The target is the enamine deaminase RidA from bacteria, a small protein that helps clear reactive enamine and imine intermediates; the stretch used here may be one domain of it. The binder is a minibinder of 91 residues. Structures and binding effects alike come from a computer model's scoring of predicted interfaces, and nothing here has been measured.

Target sequence: MHFKRVFSDSPWEEKVAYCRAIKVGKHIYVSGTTSLKDGKVYAPDDGYEQAKRCFEIIRESLQEFGTDVHCIVRTRMFVTDIKRWEEYSRAHHAVFKDNPPVTTMVEVQSLIDPQMLIEIEVEALVE

Starting binder sequence: GTIEAKIVRIGVGDKLPLEYDLDEEEDFEEMMAILEEAMRKGKPRVRLNLVYKEGGEVKVESIRFKKAEDYDKYRIEIDRKNRAVRARKNN

In silico complex, binder last:
């Protein structure tokens, strides 16, 4: 079984032993992704912009495998304030309106940085 | 010292590093083509991670070539016989 892995040069990938994305056969899994830009939380008080940024980062990983967001079949969104669901949902809709995946959105007590409102993981399936 | 890596991650330009297992022939051929082209073709921006073992511990040497002169800081060789990448930092 051959695994192909994408890394982002984050020092945490080595320290914790994880990768940005992994492909095995037709399956692609993308690690939980937060709104980071230049090592800092992007758009700290904006749930829409943070979710949008997460999907931009996820798309970059999929493109390394020669695919894009149209192959995403499942999204999971872990949020710190579920009452703001409309912000995250607008970003999700913008990406998936023509190719809706199965999805989960749940509130968690915290993410690794208090400025992070959302963390997104996805699964994709390619031909 | 000289690093010898059997696992290499490489991303050219804006591409994220993709990992290659050099014990897999198709991975080695693809990695070799990318690295040789980058070193020949105007020395573009490259992110290179060499994954190796030292004292039983897995280590990663992360090298980022941002401009042509960065390539002079390292001697990088592809060992086709053993399917490995070797690197030494020039002093």
């Amino acid at each position: 079984m051959h695994f192909k892995r994408v890394f982002s040069d984050s020092p945490w990938e080595e320290k914790v032993a994880y990768c940005r994305a992994i492909k095995v056969g037709k399956h692609i899994y993308v690690s939980g992704t937060t709104s980071l830009k230049d090592g800092k939380v992007y758009a700290p008080d904006d749930g829409y912009e943070q979710a949008k940024r997460c999907f931009e980062i996820i798309r970059e990983s999929l493109q390394e495998f020669g695919t894009d967001v149209h192959c995403i079949v499942r999204t999971r969104m872990f949020v710190t304030d579920i009452k703001r669901w409309e912000e995250y949902s607008r970003a999700h809709h913008a990406v998936f309106k023509d190719n809706p995946p199965v999805t989960t959105m749940v509130e968690v007590q915290s993410l690794i940085d208090p400025q992070m409102l959302i963390e997104i993981e996805v699964e994709a399936l390619v031909e | 010292g000289t690093i010898e890596a059997k696992i290499v991650r490489i991303g050219v330009g804006d591409k994220l590093p993709l990992e290659y297992d050099l014990d897999e022939e198709e991975d080695f051929e693809e990695m070799m083509a990318i690295l040789e082209e980058a070193m020949r073709k105007g020395k573009p921006r490259v992110r290179l991670n060499l994954v190796y073992k030292e004292g039983g511990e897995v280590k990663v040497e992360s090298i980022r070539f941002k401009k042509a002169e960065d390539y002079d800081k390292y001697r990088i060789e592809i060992d086709r016989k053993n399917r490995a990448v070797r690197a030494r930092k020039n002093n």

The site centers on the target's edge strand, Lys4 to Phe7, with His2 before it and the loop residues Ser8 and Asp9 after it. Beside the strand lie helix residues Glu14, Ile57, Glu60, Ser61, Glu64 and Phe65, plus Arg20 on another strand. The surface is therefore mixed: greasy at Val6, Phe7, Ile57 and Phe65, basic at Lys4, Arg5 and Arg20, acidic at Asp9, Glu14, Glu60 and Glu64. The starting binder lays its second strand along this edge, where Pro17 and Glu19 form backbone hydrogen bonds with the target's Phe7 and Arg5.

Every substitution below is in the binder. Each mutant is compared with the template, the best design so far, and replaces it only if it is predicted to bind better.

Problem: Is K15L + V58T an upgrade over the template for binding?

Solution: No, it is a predicted downgrade. Lys15, in a loop, rests against the target's Glu64, while Val58, on strand 4, has no steady contact with the target. With Leu15 and Thr58 the model finds no placement it trusts. Leucine gives up the positive charge that suits Glu64, which may contribute, but the two substitutions are not separated.

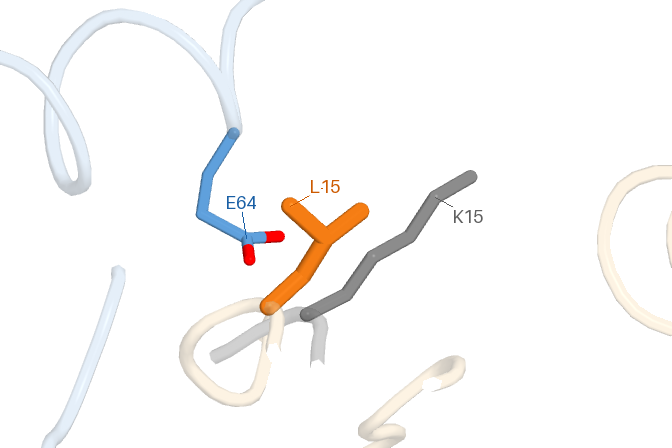
Close-up of K15L near the target's Glu64, with the old side chain in gray, the new one in orange and the target's residues in blue. Each close-up shows one of several predicted models, with close polar atoms joined by dashes; the text counts only contacts that most of the models share.

Problem: Had the designers chosen L18E + R64W, would the binder have held onto the target more firmly?

Solution: No, less firmly, by prediction. Leu18, on strand 2, lies against the target's Lys4, and the binder's Arg64, on strand 4, forms a salt bridge with the target's Asp9. The mutant has no reliable predicted pose, so neither contact can be counted on. Tryptophan cannot replace arginine's charge opposite Asp9, a likely cost, though the share owed to Glu18 stays unknown.

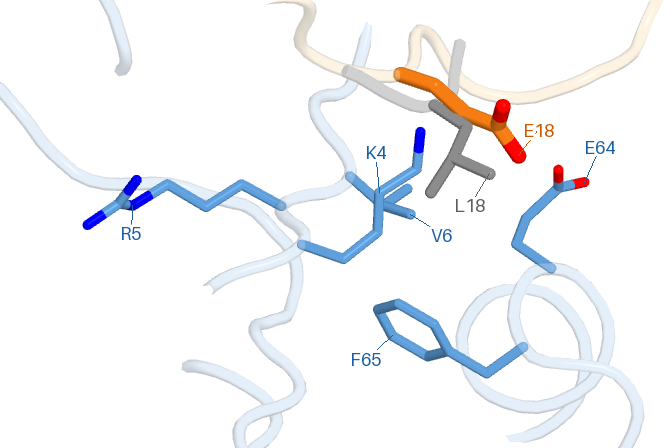
Close-up of L18E, with the target's Lys4, Arg5, Val6, Glu64 and Phe65.

Problem: Can I order R9L + E19D without worrying about losing binding?

Solution: No, binding likely drops, according to the model. Arg9, on strand 1, sits against the target's Phe7. Glu19, on strand 2, touches Arg5 and Phe7, pairs with Arg5 through the backbone and adds a salt bridge to it. None of this is confidently placed in the mutant. Aspartate keeps the acid but is shorter, so it may reach Arg5 less well; the loss of Arg9 could matter just as much.

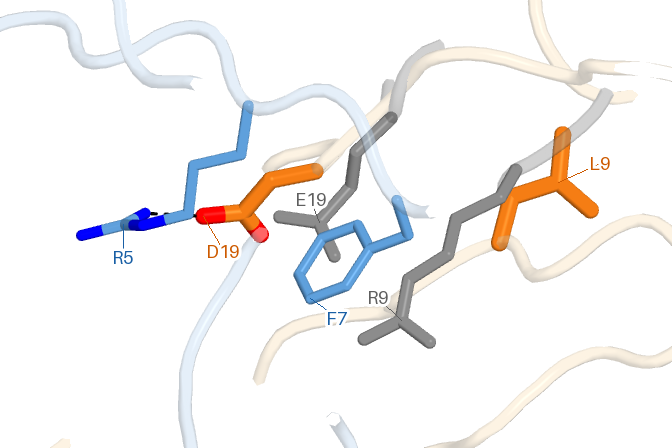
Close-up of R9L and E19D, with the target's Arg5 and Phe7.

Problem: Is D27E an upgrade over the template for binding?

Solution: No, the model expects a downgrade. Asp27, on helix 1, makes a hydrogen bond to the target's His2 and a salt bridge with its Lys4. Glutamate carries the same charge, yet the predicted pose is no longer dependable. Since only this residue changes, the result belongs to it. The likeliest reason is size: the longer side chain may not fit where the shorter acid does.

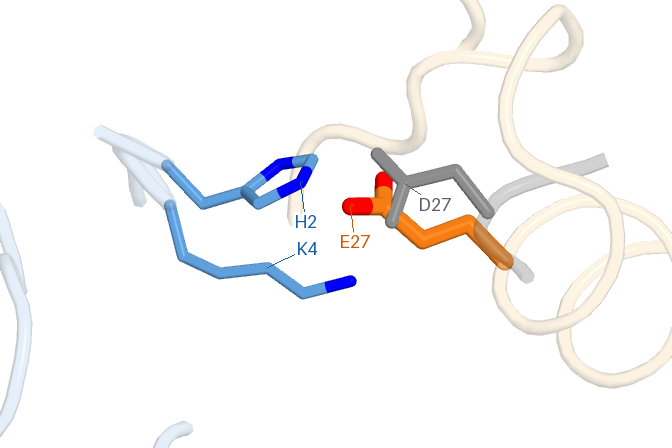
Close-up of D27E, with the target's His2 and Lys4.

Problem: Had the designers chosen E24S, would the binder have held onto the target more firmly?

Solution: No, about as firmly as before, by prediction. Glu24, in the loop ahead of helix 1, leans on the target's His2. The smaller Ser24 only grazes it. Losing most of this contact changes little, which suggests that Glu24 contributes little to the predicted binding. The template stays as it is.

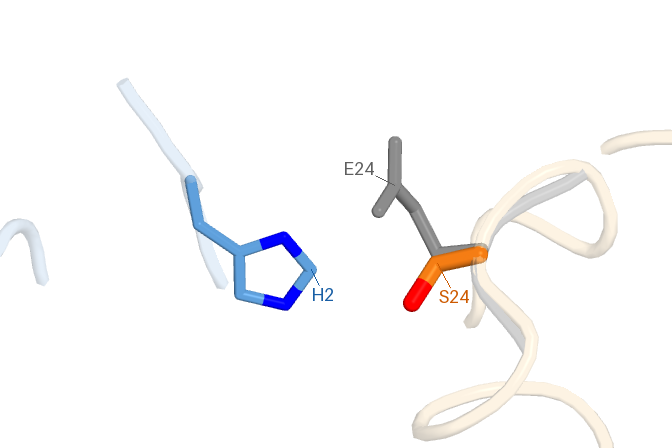
Close-up of E24S, with the target's His2.

Problem: Can I order L18S without worrying about losing binding?

Solution: No, binding likely drops in the model's view. Leu18 covers part of the target's Lys4 from strand 2, and with Ser18 the predicted placement becomes unreliable. This mutant changes nothing else, so the loss can be assigned to position 18. Serine is small and polar, and probably cannot supply the greasy surface that leucine offers here.

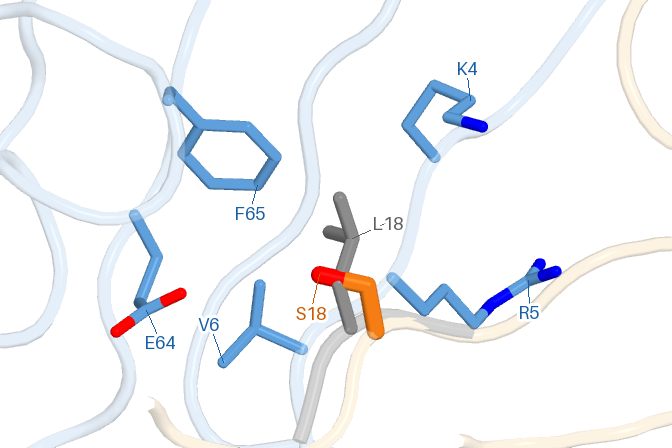
Close-up of L18S, with the target's Lys4, Arg5, Val6, Glu64 and Phe65.

Problem: Is E19Q + Y20R an upgrade over the template for binding?

Solution: No, it is a downgrade as computed. Glu19 holds the target's Arg5 by backbone pairing and a salt bridge, and also touches Phe7. Its neighbor Tyr20 makes only slight contact with Lys4. The model offers no trustworthy pose for the mutant. Losing tyrosine's aromatic ring may be part of the cost, but Gln19 changes at the same time and the blame cannot be divided.

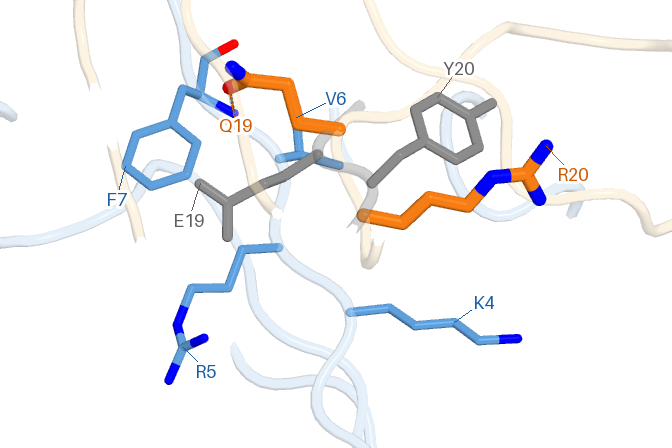
Close-up of E19Q and Y20R, with the target's Lys4, Arg5, Val6 and Phe7.

Problem: Had the designers chosen P17R + L18I, would the binder have held onto the target more firmly?

Solution: No, less firmly, the model predicts. Pro17, at the start of strand 2, lies against the target's Phe7 and pairs with it backbone to backbone, while Leu18 covers Lys4. Neither contact is dependable in the mutant. Isoleucine is still greasy, so the charged Arg17 beside Phe7 is the more obvious suspect, but that is only an inference from a paired change.

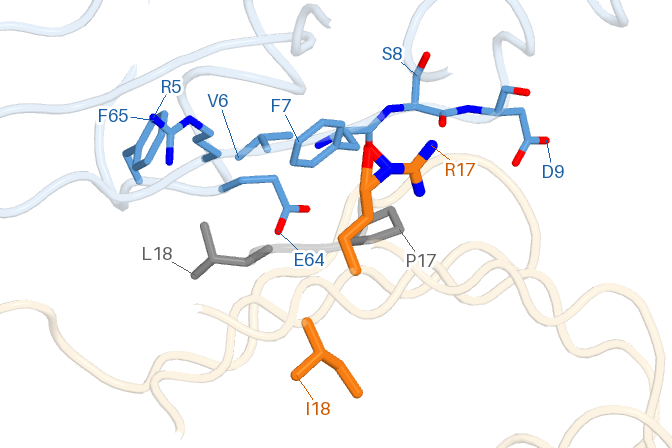
Close-up of P17R and L18I, with the target's Arg5, Val6, Phe7, Ser8, Asp9, Glu64 and Phe65.

Problem: Can I order P17A + Y20D without worrying about losing binding?

Solution: No, binding likely drops, on the model's estimate. Pro17 again brings its contact and backbone pairing with the target's Phe7, and Tyr20 its light touch on Lys4. With Ala17 and Asp20 the pose cannot be trusted. Both new side chains are smaller than the old ones, so lost surface is a plausible reason, with no way to tell which position matters more.

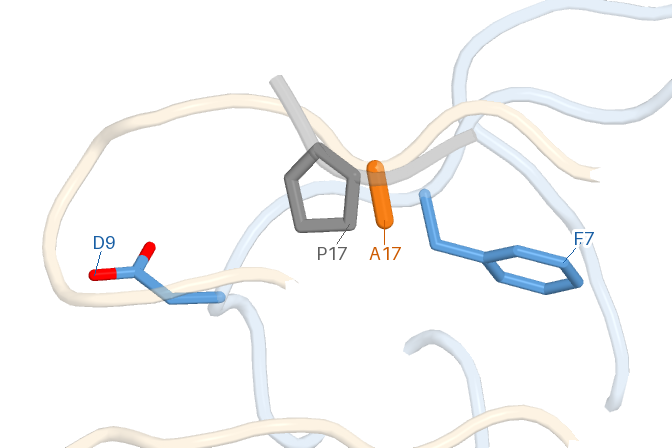
Close-up of P17A, with the target's Phe7 and Asp9.

Problem: Is L16M + E24H an upgrade over the template for binding?

Solution: Yes, it is a predicted upgrade, and both substitutions carry forward into the template. Leu16, in the loop before strand 2, touches the target's Val6, Glu60 and Glu64, and its backbone hydrogen-bonds to Glu64. Met16 keeps that bond and the contacts with Val6 and Glu64, but not the one with Glu60. His24 still rests on the target's His2, and the binder's Tyr20 now settles against Lys4. Methionine's flexible, greasy side chain may suit the surface around Val6, although the gain belongs to the pair.

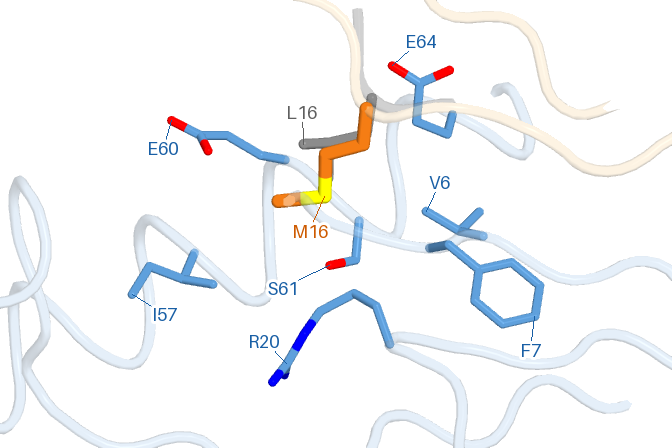
Close-up of L16M, with the target's Val6, Phe7, Arg20, Ile57, Glu60, Ser61 and Glu64.

Problem: Had the designers chosen E19A + E30Q, would the binder have held onto the target more firmly?

Solution: No, about as firmly as before, by prediction. In the current template, Glu19 hydrogen-bonds through its backbone to the target's Lys4 and Arg5 and touches Arg5 and Phe7, but no longer shows a salt bridge. Ala19 keeps every one of these contacts. On helix 1, Gln30 loses Glu30's salt bridge with Lys4, and Tyr20 lets go of Lys4 too. In exchange, Arg9 gains a salt bridge with Glu14 and Met16 reaches Ser61. The losses and gains may roughly cancel, and the template does not change.

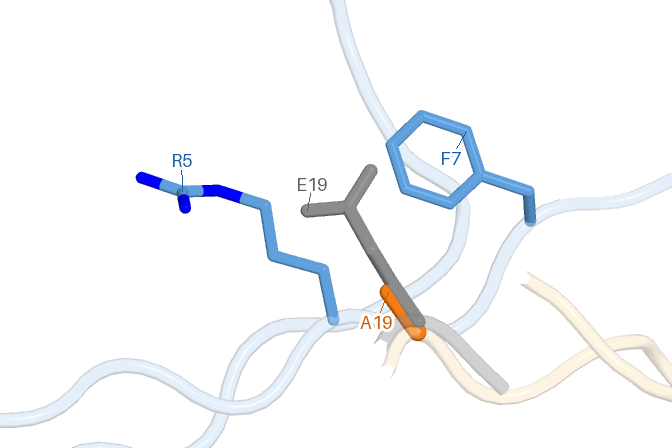
Close-up of E19A, with the target's Arg5 and Phe7.

Problem: Can I order H24L + D27Y without worrying about losing binding?

Solution: No, binding likely drops, says the model. His24 lies on the target's His2; Asp27 touches and hydrogen-bonds to that same residue and forms a salt bridge with Lys4. The mutant's pose is too uncertain to show what survives. Tyrosine has no negative charge to offer Lys4, which probably hurts, but Leu24 arrives with it and may share the cost.

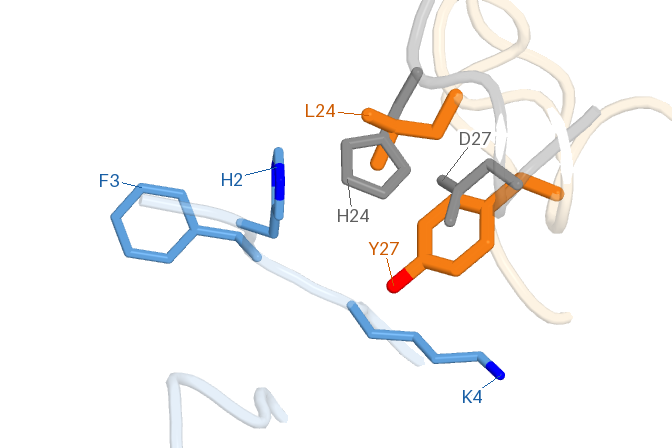
Close-up of H24L and D27Y, with the target's His2, Phe3 and Lys4.

Problem: Is D21L an upgrade over the template for binding?

Solution: No, it is a downgrade, and a large one by prediction. Asp21, on strand 2, merely brushes the target's His2, and with Leu21 the model loses any dependable pose. Such a slight contact does not explain so large a drop. One possible factor is the loss of a negative charge close to the basic end of the target's strand.

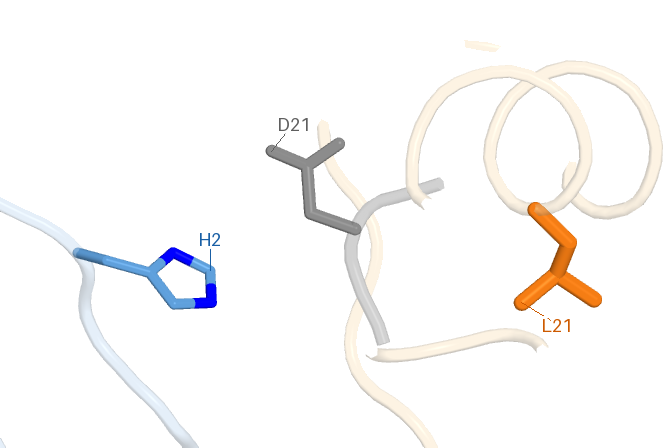
Close-up of D21L, the variant laid onto the earlier design's pose, with the target's His2.

Problem: Had the designers chosen P17Y, would the binder have held onto the target more firmly?

Solution: Yes, far more firmly, by prediction, and Tyr17 joins the template. In the template, Pro17 offers the target's Phe7 only backbone pairing. Tyr17 keeps that pairing, lies against Phe7 and Ser8, and adds a hydrogen bond to Asp9. Met16 also regains Glu60 and reaches Ser61. Some contacts disappear: Lys15 with Glu64, Tyr20 with Lys4, and Arg47's packing against Asp9. The single substitution earns the credit, probably because an aromatic ring suits Phe7.

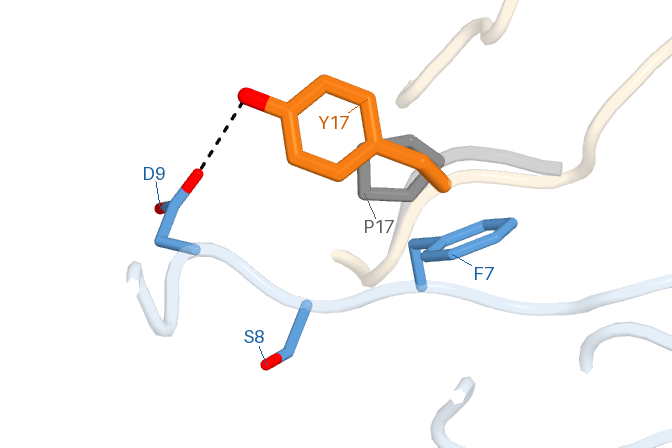
Close-up of P17Y, with the target's Phe7, Ser8 and Asp9.

Problem: Can I order G42K + N49R without worrying about losing binding?

Solution: Yes, binding should improve, the model predicts, and both substitutions enter the template. Gly42, in a loop, and Asn49, on strand 3, have no steady contact with the target. Lys42 makes none either. Arg49, however, forms a salt bridge with the target's Asp9, and its side chain hydrogen-bonds to the backbone of Ser8. Val60 also comes to rest on Glu14. Opposite charges at Arg49 and Asp9 are the likely reason, though no mutant tests Arg49 alone.

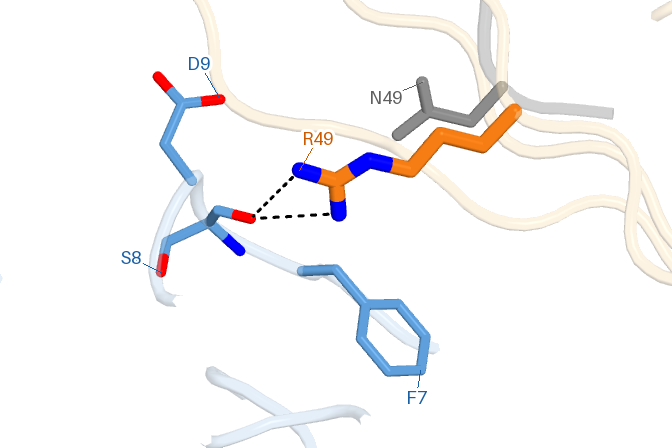
Close-up of N49R, with the target's Phe7, Ser8 and Asp9.

Problem: Is D21K + D27E an upgrade over the template for binding?

Solution: No, it is a downgrade in the model's estimate. Lys21 does gain a side-chain hydrogen bond to the backbone of the target's Phe3, but it also brings a positive charge close to Arg5. Glu27 keeps its hydrogen bond and contact with His2 while losing both the salt bridge and the packing that Asp27 has with Lys4. Repulsion at Arg5 and the lost salt bridge could each contribute.

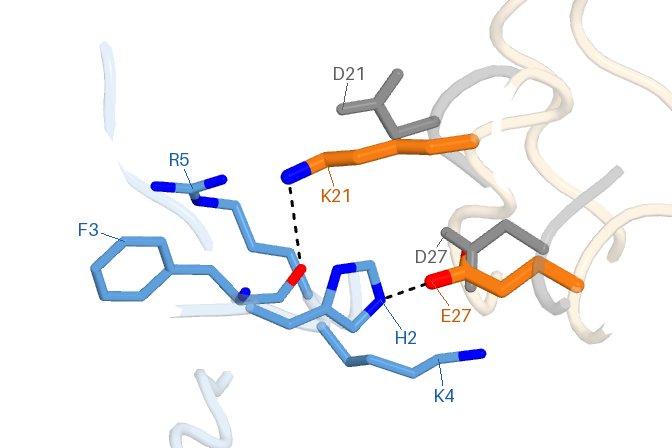
Close-up of D21K and D27E, with the target's His2, Phe3, Lys4 and Arg5.

Problem: Had the designers chosen L18K + V60L, would the binder have held onto the target more firmly?

Solution: No, less firmly, by prediction. Leu18 now covers both Lys4 and Phe65 of the target. Lys18 gives up those contacts for a side-chain hydrogen bond to the backbone of Glu64. On strand 4, Leu60 hardly meets Glu14, where Val60 rests well. Glu30 gains a salt bridge with Lys4, but Glu19's backbone bond to Lys4 and Asp27's packing there disappear. Replacing a greasy side chain with a charged one beside Phe65 probably costs more than the new bonds return.

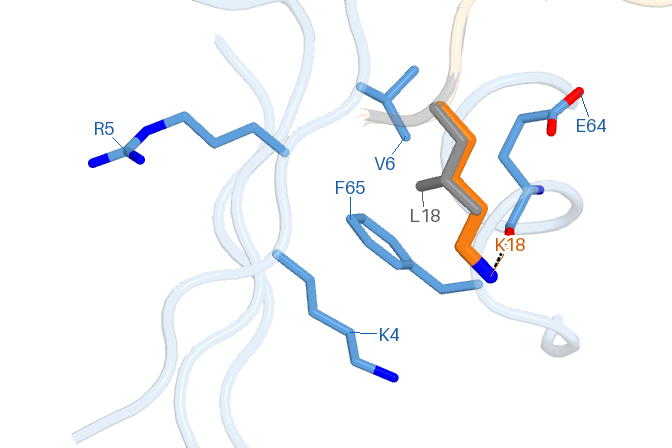
Close-up of L18K, with the target's Lys4, Arg5, Val6, Glu64 and Phe65.

Problem: Can I order Y20E without worrying about losing binding?

Solution: No, binding likely drops, and the predicted drop is large. Tyr20, on strand 2, only skims the target's Lys4, and with Glu20 no pose is reliable. An acid near a lysine might look helpful, so the contacts do not explain this result. Losing tyrosine's large aromatic side chain is one possible reason.

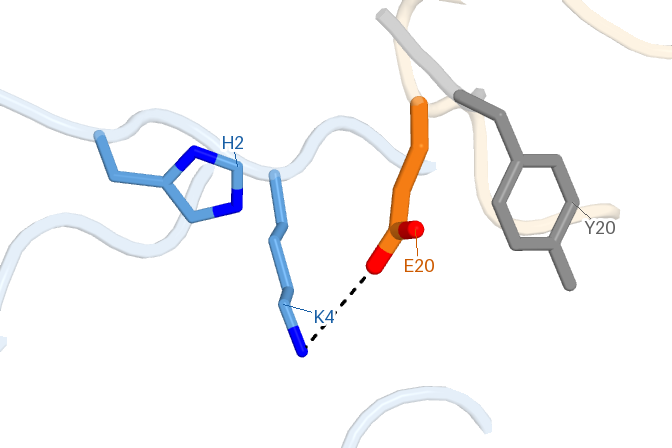
Close-up of Y20E, with the target's His2 and Lys4.

The best design overall is therefore the last template, which carries L16M, P17Y, E24H, G42K and N49R. It is predicted to bind far better than the starting design, and the model is confident of its interface.

Final binder sequence: GTIEAKIVRIGVGDKMYLEYDLDHEEDFEEMMAILEEAMRKKKPRVRLRLVYKEGGEVKVESIRFKKAEDYDKYRIEIDRKNRAVRARKNN

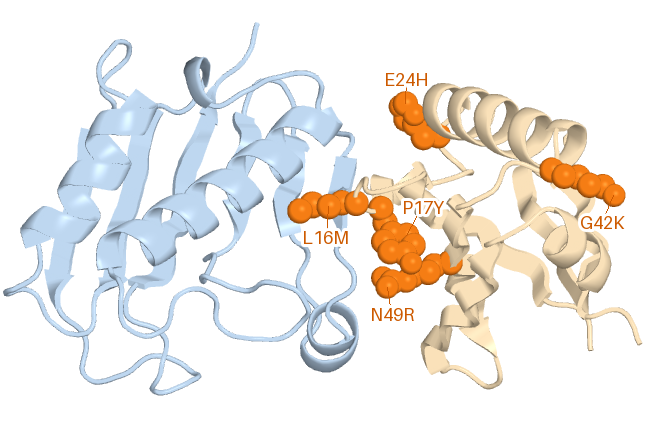
The whole final complex, with the target in pale blue, the binder in pale orange and the side chains that differ from the start as orange spheres.

What does this target want from a binder? The predictions favor a strand laid along Lys4 to Phe7, with side chains matched to each neighbor. Position 17 faces Phe7 and favors an aromatic: tyrosine brings a large predicted gain by itself, while arginine and alanine appear only in mutants that do worse. Position 18 favors leucine over Lys4 and Phe65. Serine alone is worse there, and glutamate and lysine fare no better in paired changes. At position 16, methionine suits the surface around Val6 and Glu64, though its gain is shared with His24.

Charge matters at the edges. Position 27 favors aspartate, facing His2 and Lys4; even glutamate is predicted to be worse. Position 21 favors keeping its aspartate, since leucine costs a great deal and lysine does poorly alongside another change. Near Asp9, arginine at position 49 looks useful, with the credit shared with Lys42. Tyrosine at position 20 is worth keeping despite its slight contact.

Other positions are more forgiving or less certain. Position 24 accepts serine with little change. Position 19 tolerates alanine, at least alongside E30Q, perhaps because its backbone does much of the work. The changes tried at positions 9, 15, 60 and 64 all come in worse pairs, so keeping the original residues there is cautious advice, not a proven need. Above all, the predictions advise against trading the greasy contact at position 18 for polarity, or the acids at 21 and 27 for greasy or basic side chains.